# Recognizing a mixed aromatic and charged surface on a MoaD/ThiS protein

A surface that mixes aromatic rings with charged groups poses a double problem: a binder must cover the rings while leaving the polar atoms either paired or in water. Here that surface belongs to a bacterial MoaD/ThiS family protein, and its partner is a 63-residue minibinder. All structures and binding effects described come from computational prediction, not from experiment.

Target sequence: MKVNFYATYRPIVGGKTIDFDVDHGLTVHQLVEAIIARFPAMRREMLDEHGQIYSHVHIFVNGRDACYLDHGMETVIQAEDTLNIFPPVGGG

Starting binder: SEIEEDLLTMLRYLATVKEFKRKGEKMTQAEFEKLVKKNIPNPAFNPKLIFLDLRKKLKKERQ

A model of the two together, with the target as the first chain:
């Protein structure tokens, strides 16, 4: 599974595209947990204190914004899918 | 820089979504795709599918 990181996420993960070796379907949320397991600094970037993905973090699943999909961050993704992840933008 | 370009890309995407929400049913698929293609030539976005997802979500919010 290929995950593309954008903007301020790139220096945290040390590149743009990171491959995650998954052999089964998982939710977007579960993929975020896998990202954090590999890159612990991403936790404070992506998850609130309750473990929920921030609403201003945008995750695109095969070109579709997950927040507008029927199941949101519980959308099931497959190993061949491509994700594009953008940090929050705008004033603080 | 690449970081600045990525932030601008996302700002443009959010502005396009905001314009869609403002116009609602008045924005056609062709208009949305044209705005995305003109402003955000980035393969991270599928304009056709995003438009359909946004329309579905907008109708759901009005129910």
């Amino acid at each position: 599974m290929k995950v593309n990181f954008y903007a301020t996420y790139r220096p945290i993960v040390g590149g743009k595209t990171i491959d995650f070796d998954v052999d089964h379907g998982l939710t977007v949320h579960q993929l975020v947990e896998a990202i954090i397991a590999r890159f612990p600094a991403m936790r404070r970037e992506m998850l609130d204190e309750h473990g929920q993905i921030y609403s201003h973090v945008h995750i695109f699943v095969n070109g579709r914004d997950a927040c507008y999909l029927d199941h949101g961050m519980e959308t099931v993704i497959q190993a061949e899918d491509t994700l594009n992840i953008f940090p929050p933008v705008g004033g603080g | 820089s690449e970081i600045e370009e990525d932030l601008l890309t996302m700002l443009r995407y959010l502005a396009t979504v905001k314009e869609f929400k403002r116009k609602g049913e008045k924005m056609t698929q062709a208009e949305f795709e044209k705005l995305v293609k003109k402003n955000i030539p980035n393969p991270a976005f599928n304009p056709k599918l995003i438009f359909l997802d946004l329309r579905k979500k907008l109708k759901k919010e009005r129910q």

The binder meets the target with its first helix, a loop and its third helix. All mutations are in the binder, and each mutant is made from, and compared with, the best design so far.

## The helices and their surroundings

L11R and L49E replace leucines lying against the target's Val89 and Arg64, respectively. Upon these mutations, the complex is predicted to form more readily, and both are kept. Arg11 retains the Val89 contact and adds a hydrogen bond to its backbone, Glu49 still touches Arg64, and binder Lys21 reaches target Tyr68. The added bond may help, though neither mutation is tested alone.

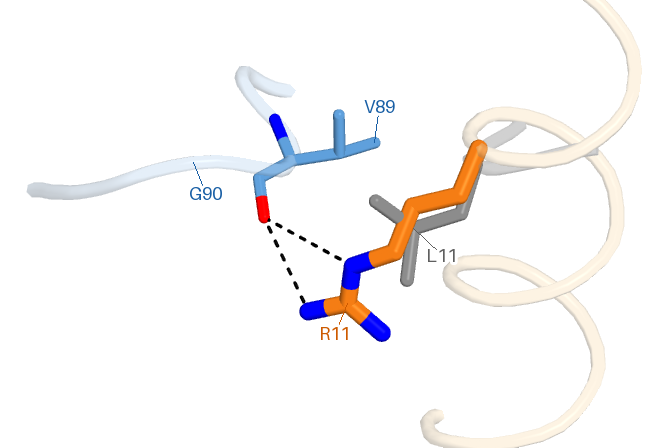
L11R beside Val89 and Gly90, with the old side chain gray, the new one orange and target residues blue. In every panel, a dashed line is a polar contact in that particular model; a bond that most other predictions lack is treated as absent in the text.

L54I and K56Q alter a leucine touching target Tyr68 and a lysine salt-bridged to target Asp70. With these in place, the binder is predicted to roughly match the best design so far, which stays unchanged. Ile54 still meets Tyr68, but the salt bridge and binder Arg11's contacts disappear. A new contact between binder Ile50 and target Phe60 may compensate.

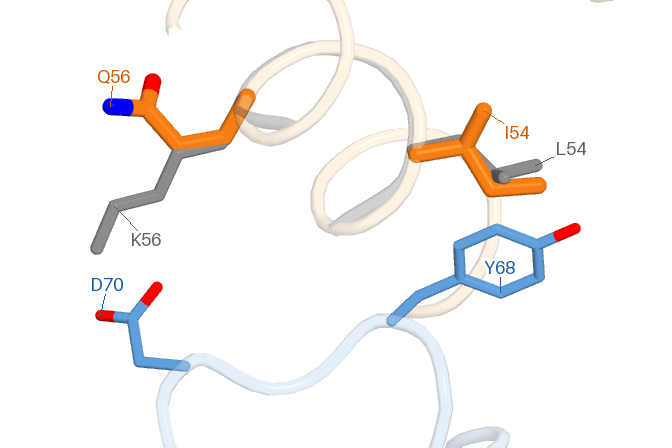
L54I and K56Q near target Tyr68 and Asp70.

T16L, in the first helix, and I40V, in the loop, change residues with no lasting target contact. The mutant's modelled grip tightens, and both are carried forward. Neither new side chain engages the target steadily, so contacts do not explain the gain.

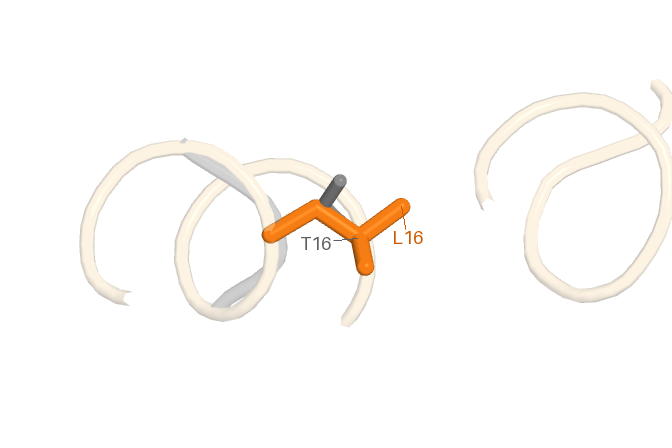
T16L, with no target residue near enough to draw.

## Around the target's Phe60, Gly63 and Asp65

R11I, Y13V and N46T come together. Arg11 touches target Val89, Tyr13 rests against target Phe60 and Asp65 and hydrogen-bonds to the latter, and Asn46 pairs backbone to backbone with target Gly63. The prediction: a far worse binder. The mutant cannot be placed reliably on the target, perhaps because several supports change at once.

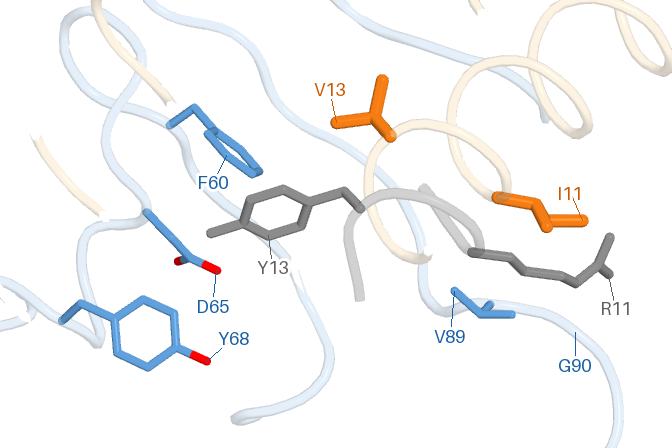
Y13V and R11I with target Phe60, Asp65, Tyr68 and Val89.

Y13I and K57V replace that same tyrosine and a lysine lying against target Tyr68. In essence, they push computed binding sharply downward. Val57 still meets Tyr68, but Ile13 has no stable partner, and binder Leu14, Val17 and Lys21 lose interactions too. Isoleucine lacks tyrosine's reach and hydroxyl, which may unsettle this stretch of helix.

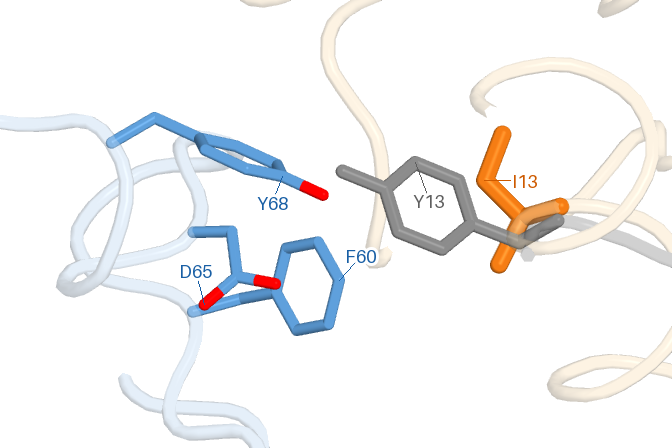
Y13I near target Phe60, Asp65 and Tyr68.

E2D, N46L and K56H alter the partners of target Arg10, Gly63 and Asp70, respectively. Upon these mutations, the modelled complex forms far less readily. Asp2 keeps its salt bridge, His56 makes none, Leu46 loses the backbone hydrogen bond, and binder Tyr13 parts from target Asp65. Since losing the Asp70 bridge is tolerated in the K56Q mutant, suspicion falls on position 46, where asparagine may help shape the loop.

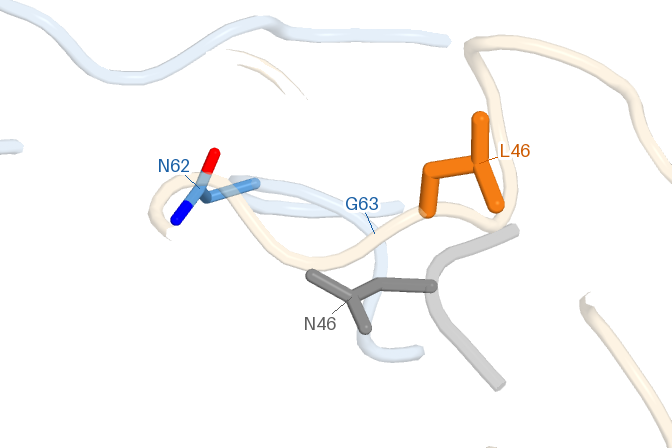
N46L beside target Asn62 and Gly63.

Y13K and L54N replace the ring against target Phe60 and Asp65 and the leucine against target Tyr68. With both in place, the binder is expected to fall far short of the best design so far. Lys13 touches only Phe60, despite a charge complementary to Asp65. Asn54 hydrogen-bonds to Tyr68, but this apparently cannot offset the missing ring and the packing lost at binder Leu14, Val17 and Lys21.

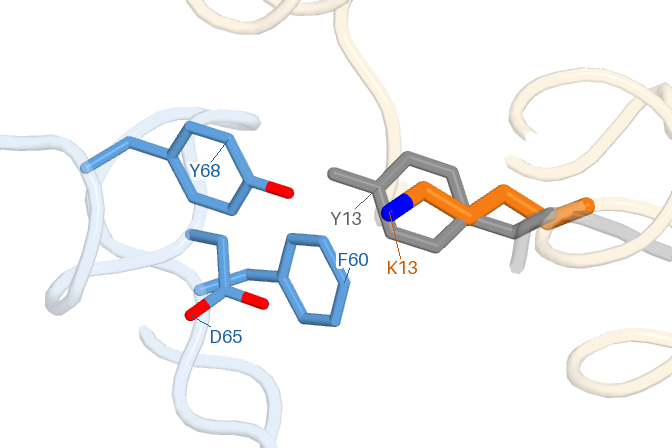
Y13K with target Phe60, Asp65 and Tyr68.

## The binder's loop and third helix

A44L and I50F enlarge an alanine nestled against target Asn84 and Phe86 and an isoleucine that only grazes the target. The predicted grip loosens. Leu44 keeps both neighbours and Phe50 reaches target Tyr68, while binder Leu7, Leu14 and Val17 lose existing contacts. The extra bulk may shift how the first helix sits.

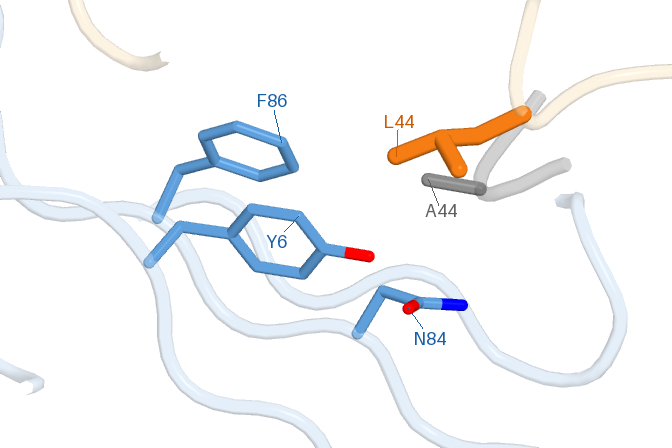
A44L beside target Tyr6, Asn84 and Phe86.

N46Q and D53Y change the backbone partner of target Gly63 and the aspartate salt-bridged to target Arg64. The computed result: a much poorer binder. Tyr53 spreads across target Arg64, Asp65, Tyr68 and Leu69 and bonds to the Asp65 backbone. That coverage probably cannot repay the loss of the salt bridge, the Gly63 hydrogen bond and binder Tyr13's hold on Asp65.

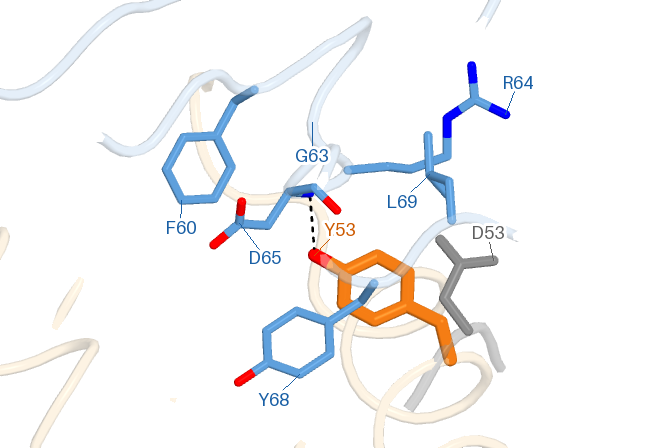
D53Y among target Arg64, Asp65, Tyr68 and Leu69.

N42H and A44I modify the loop where Asn42 skims target Tyr6 and Ala44 meets target Asn84 and Phe86. Together they push predicted binding downward. His42 settles against Tyr6 and Ile44 keeps alanine's partners, but binder Phe45 loses Phe86. As with leucine, a larger residue at position 44 may crowd the fit.

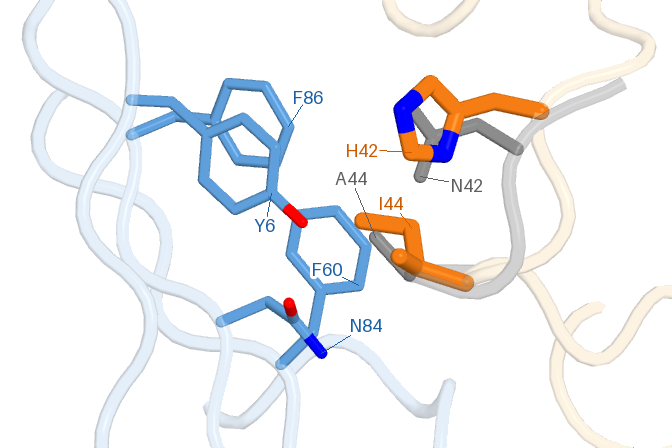
A44I and N42H with target Tyr6, Phe60, Asn84 and Phe86.

## Along the binder's first helix

D6E lengthens an aspartate that touches target Tyr6, bonds to the Ala7 backbone and pairs with Arg10, while L14G removes a side chain resting on target His58. Upon these mutations, the complex is expected to form much less readily. Glu6 preserves the aspartate's interactions, but the His58 contact vanishes, and binder Leu7 and Lys21 lose contacts too. Glycine plausibly both leaves a gap and destabilizes the helix.

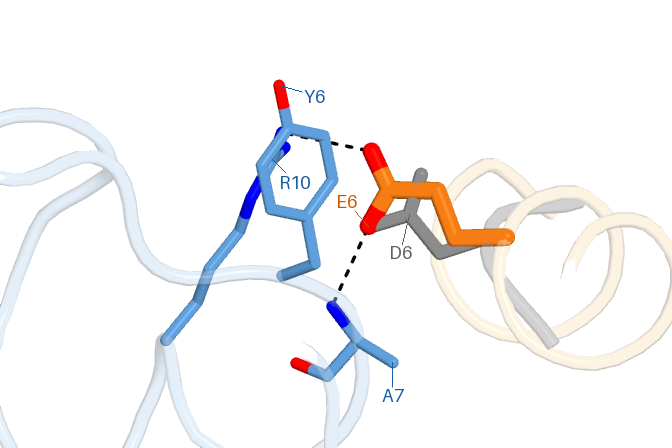
D6E beside target Tyr6, Ala7 and Arg10.

R11K, Y13E and N46T revisit the residues facing target Val89, Phe60 and Asp65, and Gly63. With these in place, the binder is predicted to badly underperform the best design so far. No trustworthy bound arrangement emerges. Glu13 could repel target Asp65, though the other mutations may also contribute.

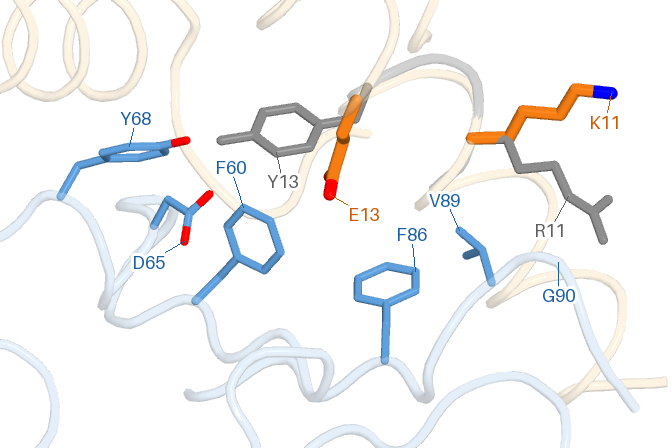
Y13E and R11K laid onto the earlier design's pose, near target Phe60, Asp65 and Val89.

## The target's Tyr68 and Arg10 regions

K21H, E49L and R62Q replace a lysine hydrogen-bonded to target Tyr68, a glutamate against target Arg64 and an arginine without steady contact. The modelled grip tightens, and all three are kept. His21 lies against Tyr68 without the hydrogen bond, and the restored Leu49 touches Arg64. Ring contact and nonpolar packing may suit these partners, but the credit cannot be divided.

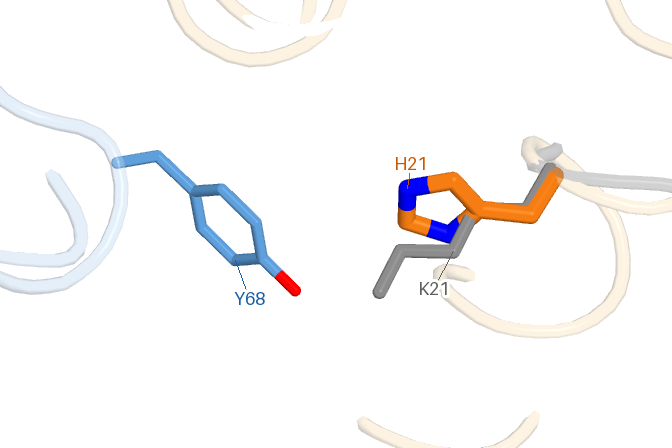
K21H beside target Tyr68.

L49E and L54W exchange the leucines against target Arg64 and Tyr68. The prediction: a worse binder. Both new residues keep those partners, and binder His21 and Ile50 gain interactions, but binder Val17 leaves Tyr68 and Tyr13 loses its packing with target Asp65. The bulky tryptophan may displace the first helix.

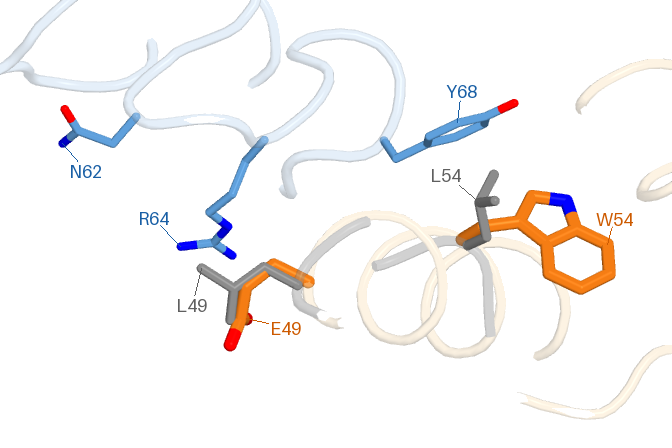
L49E and L54W near target Asn62, Arg64 and Tyr68.

D6E and D53V change the aspartates paired with target Arg10 and Arg64. They push computed binding downward. Glu6 keeps its polar bonds but no longer nestles against target Ala7, and binder Tyr13 releases target Asp65. Val53 touches target Arg64 and Tyr68 but cannot form a salt bridge, which is a likely cost.

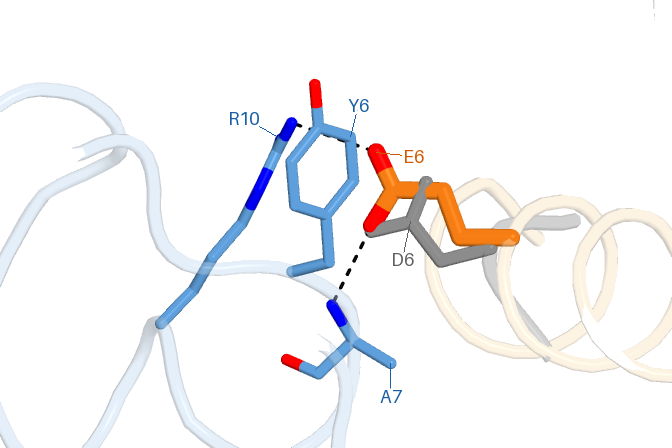
D6E with target Tyr6, Ala7 and Arg10.

L7W and V17D replace a leucine touching target Ala7 and Val89 and a valine touching target Tyr68. Upon these mutations, the predicted complex forms far less readily. Trp7 retains only Ala7, and Asp17 trades packing for a hydrogen bond to Tyr68. Added bulk and a charge in place of a nonpolar contact could each be responsible.

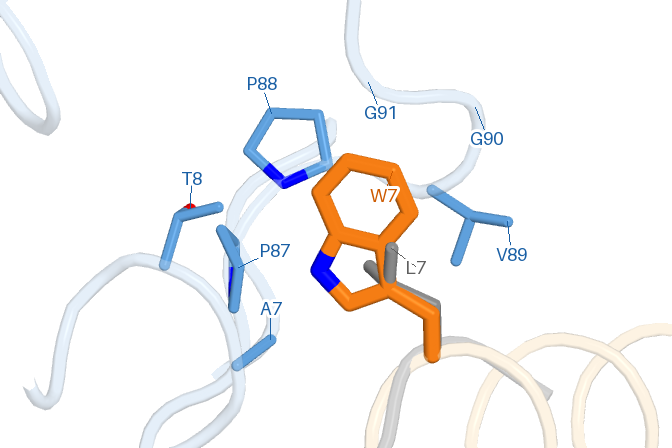
L7W among target Ala7, Thr8, Pro87, Pro88 and Val89.

D6E and H21I alter the aspartate beside target Tyr6, Ala7 and Arg10 and the histidine against target Tyr68. With both in place, the binder is expected to underperform the best design so far. Glu6 again loses its packing with Ala7, and Ile21 merely brushes Tyr68, suggesting a looser fit at both ends of the helix.

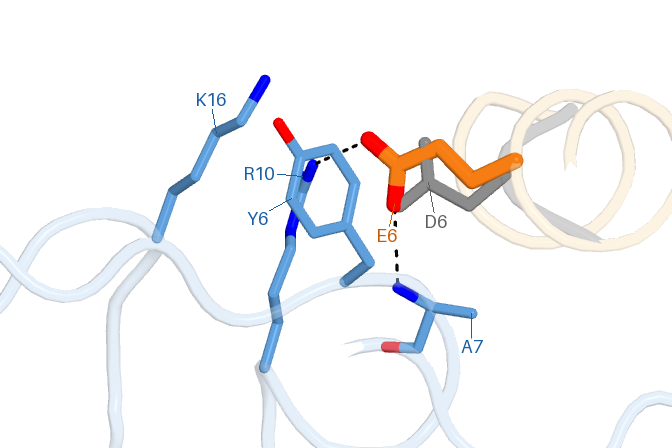
D6E near target Tyr6, Ala7, Arg10 and Lys16.

## The interface as a whole

The best design overall carries L11R, T16L, K21H, I40V and R62Q. It is predicted to bind far better than the starting design, through a confidently modelled interface.

Final binder: SEIEEDLLTMRRYLALVKEFHRKGEKMTQAEFEKLVKKNVPNPAFNPKLIFLDLRKKLKKEQQ

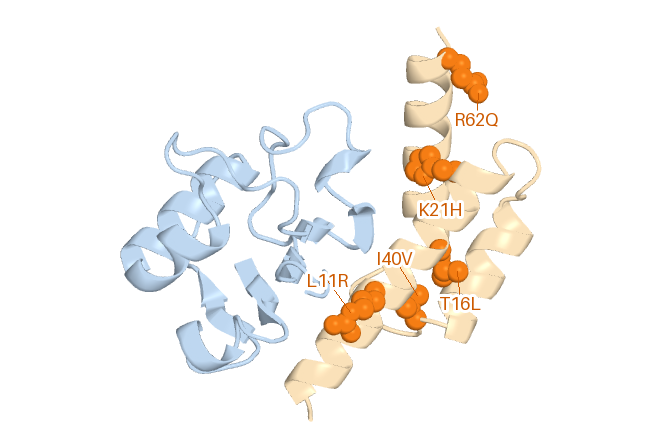
The final complex, with the target pale blue, the binder pale orange and side chains that differ from the start as orange spheres.

Because the mutations come in groups, preferences at single positions remain inferences. On the first helix, the predictions favor Tyr13, whose ring meets target Phe60 and whose hydroxyl suits target Asp65. Around it, they favor aliphatic Leu7, Leu14 and Val17, with Arg11 reaching the backbone of target Val89 and His21 against target Tyr68. Binder Met10 and Phe45 cover target Phe60 and Phe86, although neither is varied.

In the loop, the predictions favor a small Ala44, and Asn46 with its backbone bonded to target Gly63. Binder Asp6 and Asp53 supply short acidic partners for target Arg10 and Arg64, whereas Lys56's bridge to target Asp70 appears dispensable.

The predictions discourage replacing binder Tyr13 or Asn46, adding bulk at positions 7, 44 or 54, and placing glycine at 14 or an acid at 17. On this surface, a new contact seems to be worth little if it unseats the first helix.